# Editing a minibinder against Arabidopsis p23-1

The starting design is a 65-residue minibinder that lays its strands against the CS domain of the Arabidopsis thaliana co-chaperone p23-1.

Target sequence: SRHPEVKWAETTEKIFLTVVLADTKDTKVNLDPEGVFDFSAKVGPENHVYELKLELADKVNVEESKINIGERSIFCIIEKAEPERWNKLL

Starting design: QIITFDDEEIEIDLEELKNLDPEFLFEDDDYIYAIIYDENGDDVFGYYDKEKKTLKLFAERYYSQ

Predicted structure:
Amino acid sequence: SRHPEVKWAETTEKIFLTVVLADTKDTKVNLDPEGVFDFSAKVGPENHVYELKLELADKVNVEESKINIGERSIFCIIEKAEPERWNKLL
Amino acid sequence: QIITFDDEEIEIDLEELKNLDPEFLFEDDDYIYAIIYDENGDDVFGYYDKEKKTLKLFAERYYSQ
Repeated sequence: SRHPEVKWAETTEKIFLTVVLADTKDTKVNLDPEGVFDFSAKVGPENHVYELKLELADKVNVEESKINIGERSIFCIIEKAEPERWNKLL
Repeated sequence: QIITFDDEEIEIDLEELKNLDPEFLFEDDDYIYAIIYDENGDDVFGYYDKEKKTLKLFAERYYSQ
């Protein structure tokens, strides 16, 4: 499979995670409380598979996190379980 | 390489925010989350506090596996 490009930013309370992948199909996004982010999607008429697994630096609040599957990207607003700066993504 | 900005707040009302032609992503009771394109055409993630009428902008960093 192929690996999409990822962009990210943080505040004390949140991680903003962008999976840069346009026009996705069969998109699946999963996040667990330990900070494991699992992503898969298909792109194009040949259904090329894109996959991504990230083990985030610390625990997250799944229930308060938000995911937006857009035309150009998948945007995730991930709530940290403990509000603190990570200074790293993984 | 990681580039982190401190939270800088720009005082802006909702009409002014809309004039930046943002791509709106989410809204909850307190916040509006949006993408705003800077003068170079690069996207910048935005986080608008509806009560304070302030916009926080973040430069996103790339991560490669």

Binder Arg61 and Tyr63 form backbone hydrogen bonds with target Trp8 and Val6, while several binder aromatics cover the surface around target Phe16 and Ile77. All structures and binding effects here are computed, not measured, and may be mistaken.

Each variant edits the baseline, meaning the best binder so far.

## 1. Tyr33Glu and Arg61Met

Q: Binder Tyr33 rests on target Phe16 and Ile77, and binder Arg61 pairs with target Trp8. Is Tyr33Glu with Arg61Met predicted to improve on the baseline?

A: No, it is a large step backward, with no reliable modelled pose. Putting a charge against hydrophobic residues may be responsible, though the two edits are not separated.

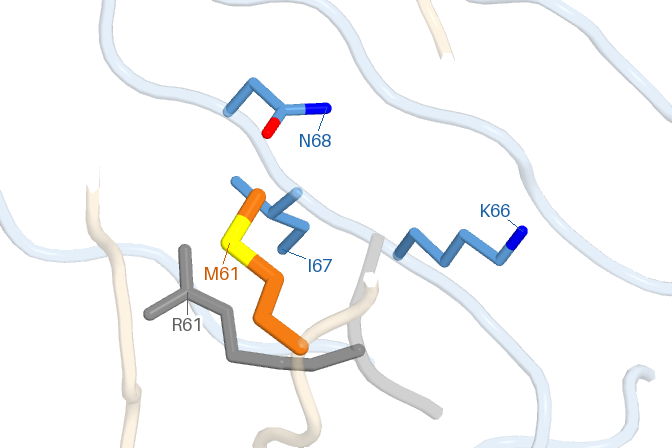
Arg61Met, with the old binder overlaid on the new pose, shows the old side chain in gray, the new in orange, and target Lys66, Ile67 and Asn68 in blue. Each close-up shows one of several predicted models, with close polar atoms joined by dashes; some don't hold up in repeat predictions, and the text doesn't count them.

## 2. Phe26Gly and Arg61Tyr

Q: Binder Phe26 touches target Lys66, Ile67, Asn68 and Ile77, while binder Arg61 lies against target Trp8. Could Phe26Gly with Arg61Tyr weaken the interaction?

A: Yes, slight weakening is predicted. The pose shifts, and binder Tyr61 keeps the backbone pairing, but Gly26 only grazes target Asn68. Losing the ring's packing is a plausible cause.

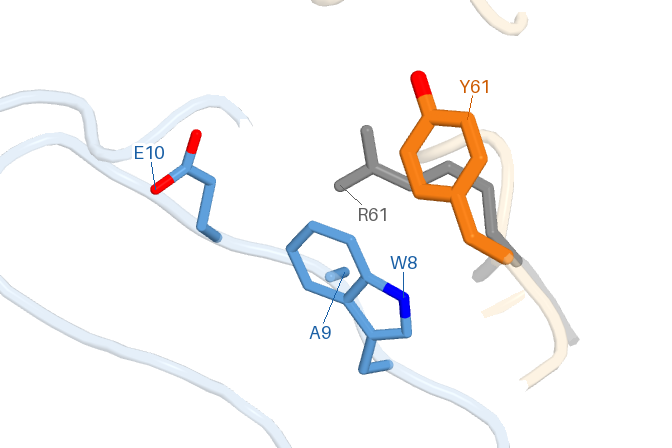
Arg61Tyr is shown beside target Trp8, Ala9 and Glu10.

## 3. Leu25Ile and Gln65Asp

Q: Binder Leu25 meets target Phe75, and binder Gln65 brushes target Lys53 and Leu54. Does Leu25Ile with Gln65Asp give better predicted affinity?

A: No, about equal, so the baseline stays. Ile25 adds target Asn68 and Asp65 hydrogen-bonds to target His3, but lost packing at binder Phe26 may offset these gains.

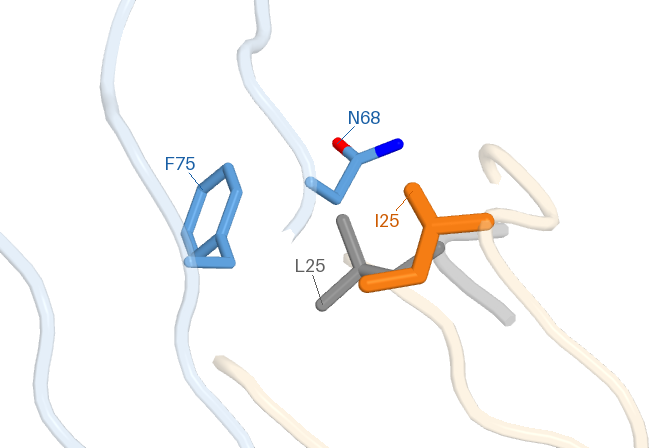
Leu25Ile is shown with target Asn68 and Phe75.

## 4. Phe26Tyr

Q: Phe26Tyr adds a hydroxyl to the ring touching target Lys66, Ile67, Asn68 and Ile77. Is it predicted to be affinity-enhancing, affinity-reducing or neutral?

A: Affinity-enhancing in the model, and it becomes the baseline. Tyr26 sits on target Asn68, Phe75 and Ile77, and binder Tyr33 and Phe45 also reach that phenylalanine. This aromatic clustering may explain the gain.

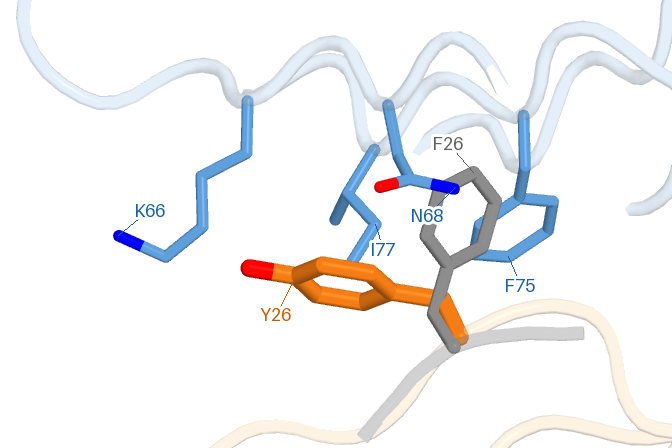
Phe26Tyr, with the old binder overlaid on the new pose, appears with target Lys66, Asn68, Phe75 and Ile77.

## 5. Asp6Ser and Tyr33Leu

Q: Binder Asp6 has no lasting target contact, whereas Tyr33 spans target Phe16, Phe75 and Ile77. Is Asp6Ser with Tyr33Leu a predicted improvement?

A: No, it is a major setback, and the binder cannot be placed with confidence. Leucine may cover this patch less well than a flat ring, although Asp6Ser could contribute.

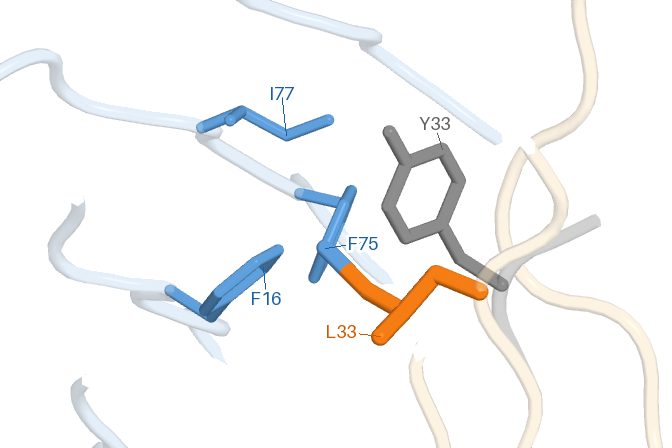
Tyr33Leu is shown with target Phe16, Phe75 and Ile77.

## 6. Phe45Gln

Q: Binder Phe45, on a strand, contacts target Ala9, Phe16 and Phe75. Could Phe45Gln weaken the interaction?

A: Unlikely; it is expected to strengthen it slightly, and is carried forward. Gln45 hydrogen-bonds to target Thr18 and touches target Phe75, while binder Phe58 gains target Phe16 and Phe75. A slimmer, flexible side chain may let neighbouring rings settle.

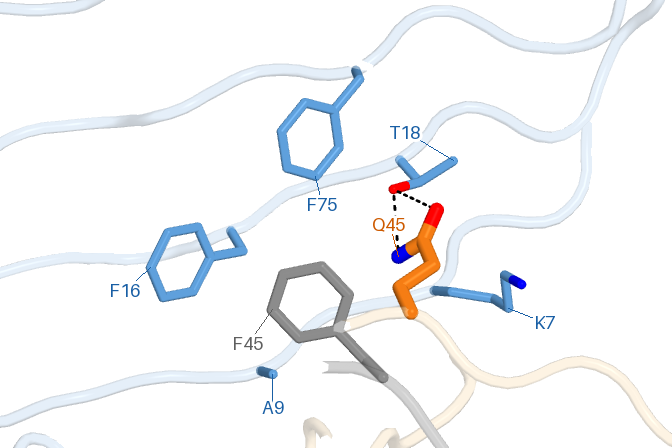
Phe45Gln appears among target Lys7, Ala9, Phe16, Thr18 and Phe75.

## 7. Leu14Ile and Val44Ala

Q: Neither binder Leu14, in the helix, nor Val44, on a strand, consistently touches the target. Does Leu14Ile with Val44Ala give better predicted affinity?

A: No, poorer. Neither new residue makes a lasting target contact, so the contacts leave this unexplained. The binder's internal packing may suffer.

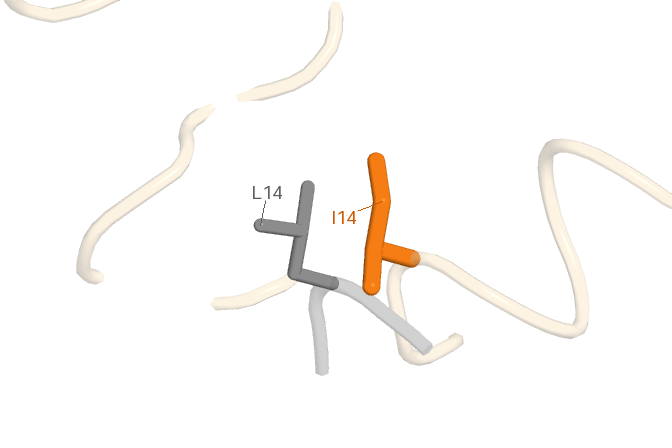
Leu14Ile is shown with no target residue near enough to draw.

## 8. Gln65Asp

Q: The binder's terminal Gln65 now touches target Leu52 and hydrogen-bonds to target His3 and the Lys53 backbone. Is Gln65Asp alone predicted to enhance affinity, reduce it or be neutral?

A: It reduces predicted affinity. Asp65 only skims target His3, suggesting that the shorter, charged side chain cannot maintain glutamine's contacts in this baseline.

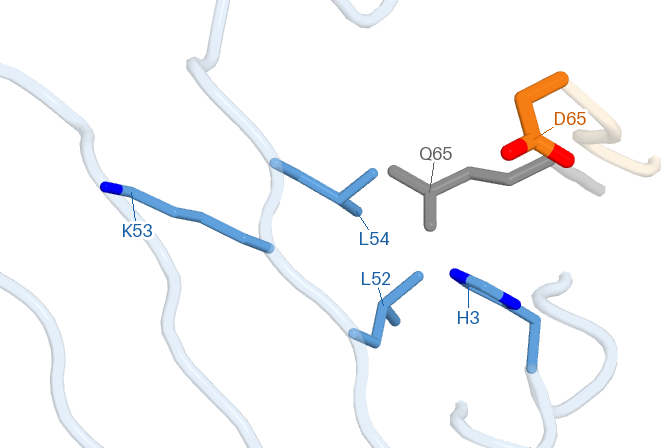
Gln65Asp is shown with target His3, Leu52, Lys53 and Leu54.

## 9. Glu60Leu

Q: Binder Glu60, in a loop, forms a salt bridge with target Lys7. Is Glu60Leu predicted to improve on the baseline?

A: Yes, greatly, and it becomes the baseline. Leu60 nestles against target Lys7 and Trp8. Elsewhere, binder Asp6 gains hydrogen bonds to target Thr12, and binder Gln45 loses its bond to target Thr18. Nonpolar packing on the lysine's stem and the tryptophan probably outweighs the salt bridge.

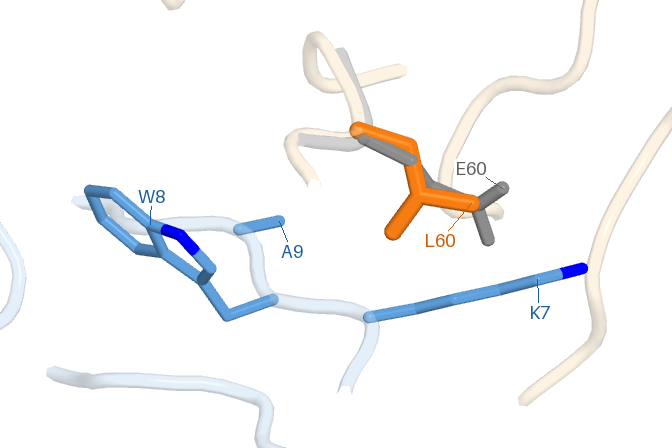
Glu60Leu appears beside target Lys7, Trp8 and Ala9.

## 10. Thr4Lys and Phe58Asn

Q: Binder Thr4 contacts target Glu10 and Arg85, and binder Phe58 covers target Thr11 and Phe16. Could Thr4Lys with Phe58Asn weaken the interaction?

A: Unlikely; predicted binding stays similar, and neither edit is kept. Lys4 makes no stable target contact, while Asn58 hydrogen-bonds to the backbone of target Glu10, perhaps compensating for lost packing.

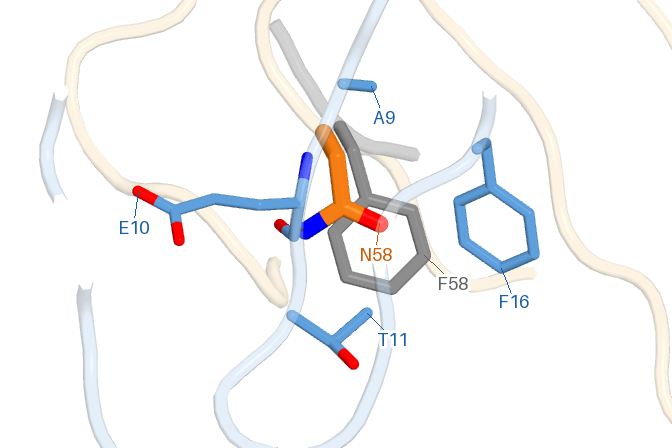
Phe58Asn is shown with target Ala9, Glu10, Thr11 and Phe16.

## 11. Tyr26Met and Phe58Tyr

Q: Binder Tyr26 lies on target Asn68, Phe75 and Ile77, and binder Phe58 on target Thr11 and Phe16. Does Tyr26Met with Phe58Tyr give better predicted affinity?

A: Yes, slightly, and both edits join the baseline. Those contacts persist, and Met26 adds target Lys66. Methionine's flexibility may suit this surface, but neither edit can be credited alone.

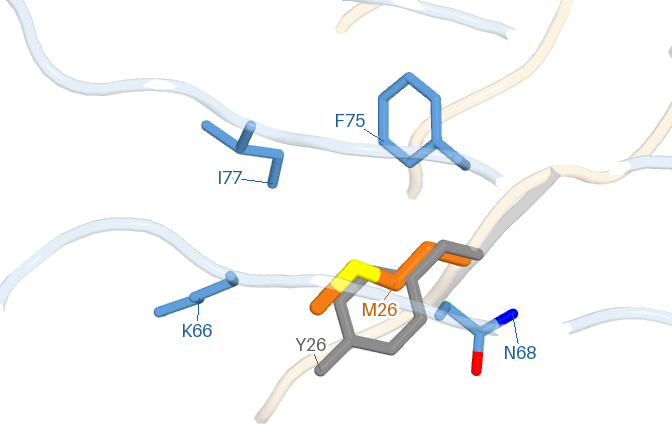
Tyr26Met appears with target Lys66, Asn68, Phe75 and Ile77.

## 12. Tyr62His

Q: Binder Tyr62 sits between the backbone-paired residues, against target Glu5 and Lys7. Is Tyr62His modelled as affinity-enhancing, affinity-reducing or neutral?

A: Strongly affinity-reducing in the model. His62 still touches target Lys7 but trades packing on target Glu5 for a hydrogen bond. The smaller, more polar ring may support the paired strands less well.

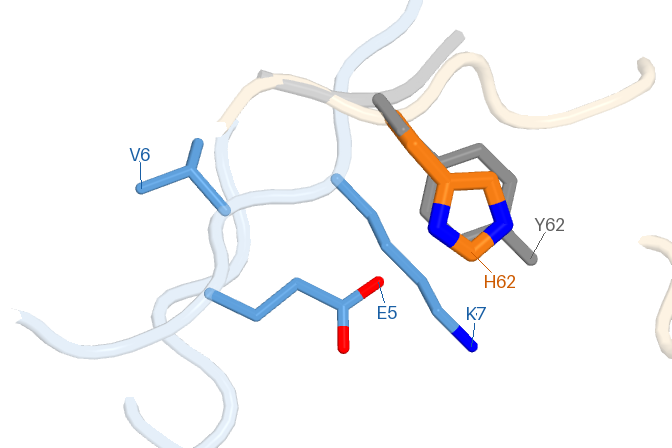
Tyr62His is shown beside target Glu5, Val6 and Lys7.

## 13. Asp28Trp

Q: Binder Asp28, on a strand, forms a salt bridge with target Lys66. Is Asp28Trp a predicted improvement?

A: No, it is roughly equal and is not kept. Trp28 leans on the same lysine, so packing may stand in for the charge pair.

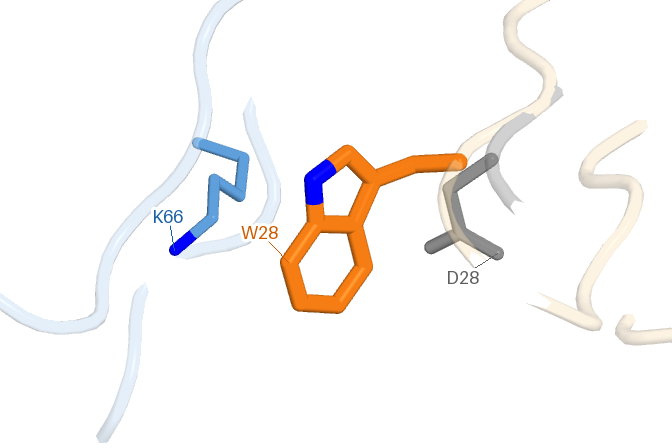
Asp28Trp is shown with target Lys66.

## 14. Tyr33Ile

Q: Binder Tyr33 reaches from its strand across target Phe16, Phe75 and Ile77. Could Tyr33Ile weaken the interaction?

A: Yes, a large loss is predicted. Ile33 retains both phenylalanines but misses target Ile77. This lone edit supports the inference that the patch needs a broad ring, beyond simple hydrophobicity.

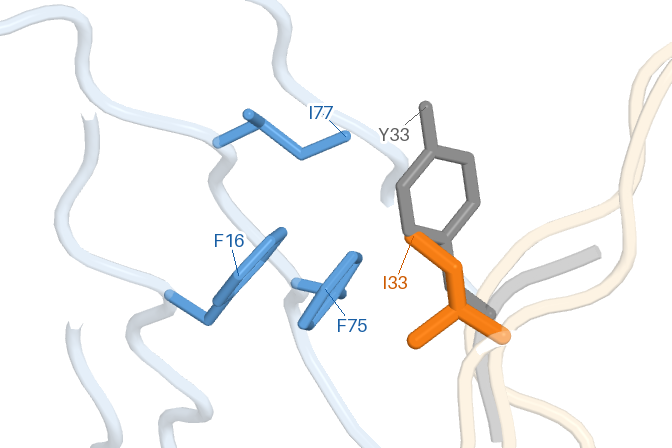
Tyr33Ile appears with target Phe16, Phe75 and Ile77.

## 15. Gln45Met

Q: Binder Gln45 now rests on target Ala9 and Phe16. Does Gln45Met give better predicted affinity?

A: No, about equal, so glutamine stays. Met45 keeps both contacts and adds target Phe75, suggesting that shape matters more than polarity here.

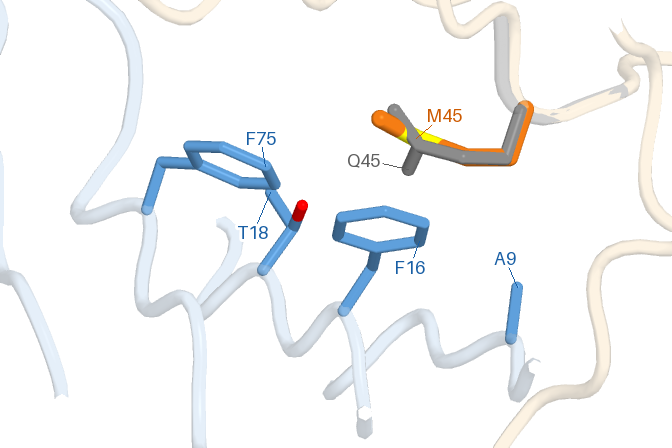
Gln45Met is shown with target Ala9, Phe16, Thr18 and Phe75.

## What the target wants

The best design carries Phe26Met, Phe45Gln, Phe58Tyr and Glu60Leu. It is predicted to bind far better than the start, with a confidently modelled interface.

Final design: QIITFDDEEIEIDLEELKNLDPEFLMEDDDYIYAIIYDENGDDVQGYYDKEKKTLKLYALRYYSQ

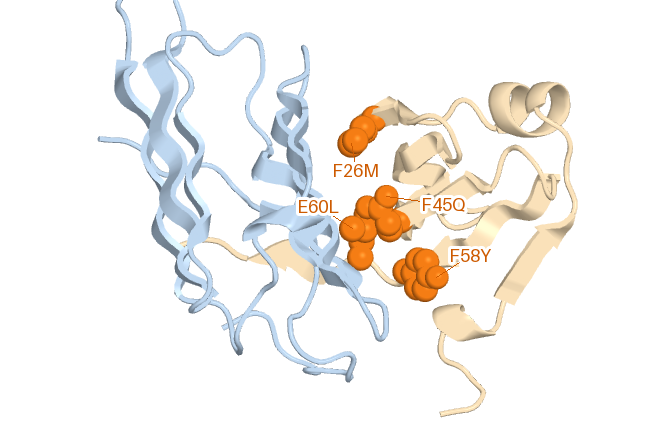
The final complex shows the target in pale blue and the binder in pale orange, with side chains that differ from the start as orange spheres.

The predictions favor a binder that pairs its backbone with target Val6 and Trp8 and covers target Phe16, Phe75 and Ile77. On the binder, they most strongly favor tyrosine at 33 and 62 and nonpolar leucine at 60. They also favor methionine or tyrosine at 26, flexible glutamine or methionine at 45, and hydrogen-bonding glutamine at 65. Positions 28 and 58 appear more tolerant.

They argue against nonaromatic residues at binder position 33, histidine at 62 and aspartate at 65, and suggest caution at 14 and 44, even though neither steadily touches the target.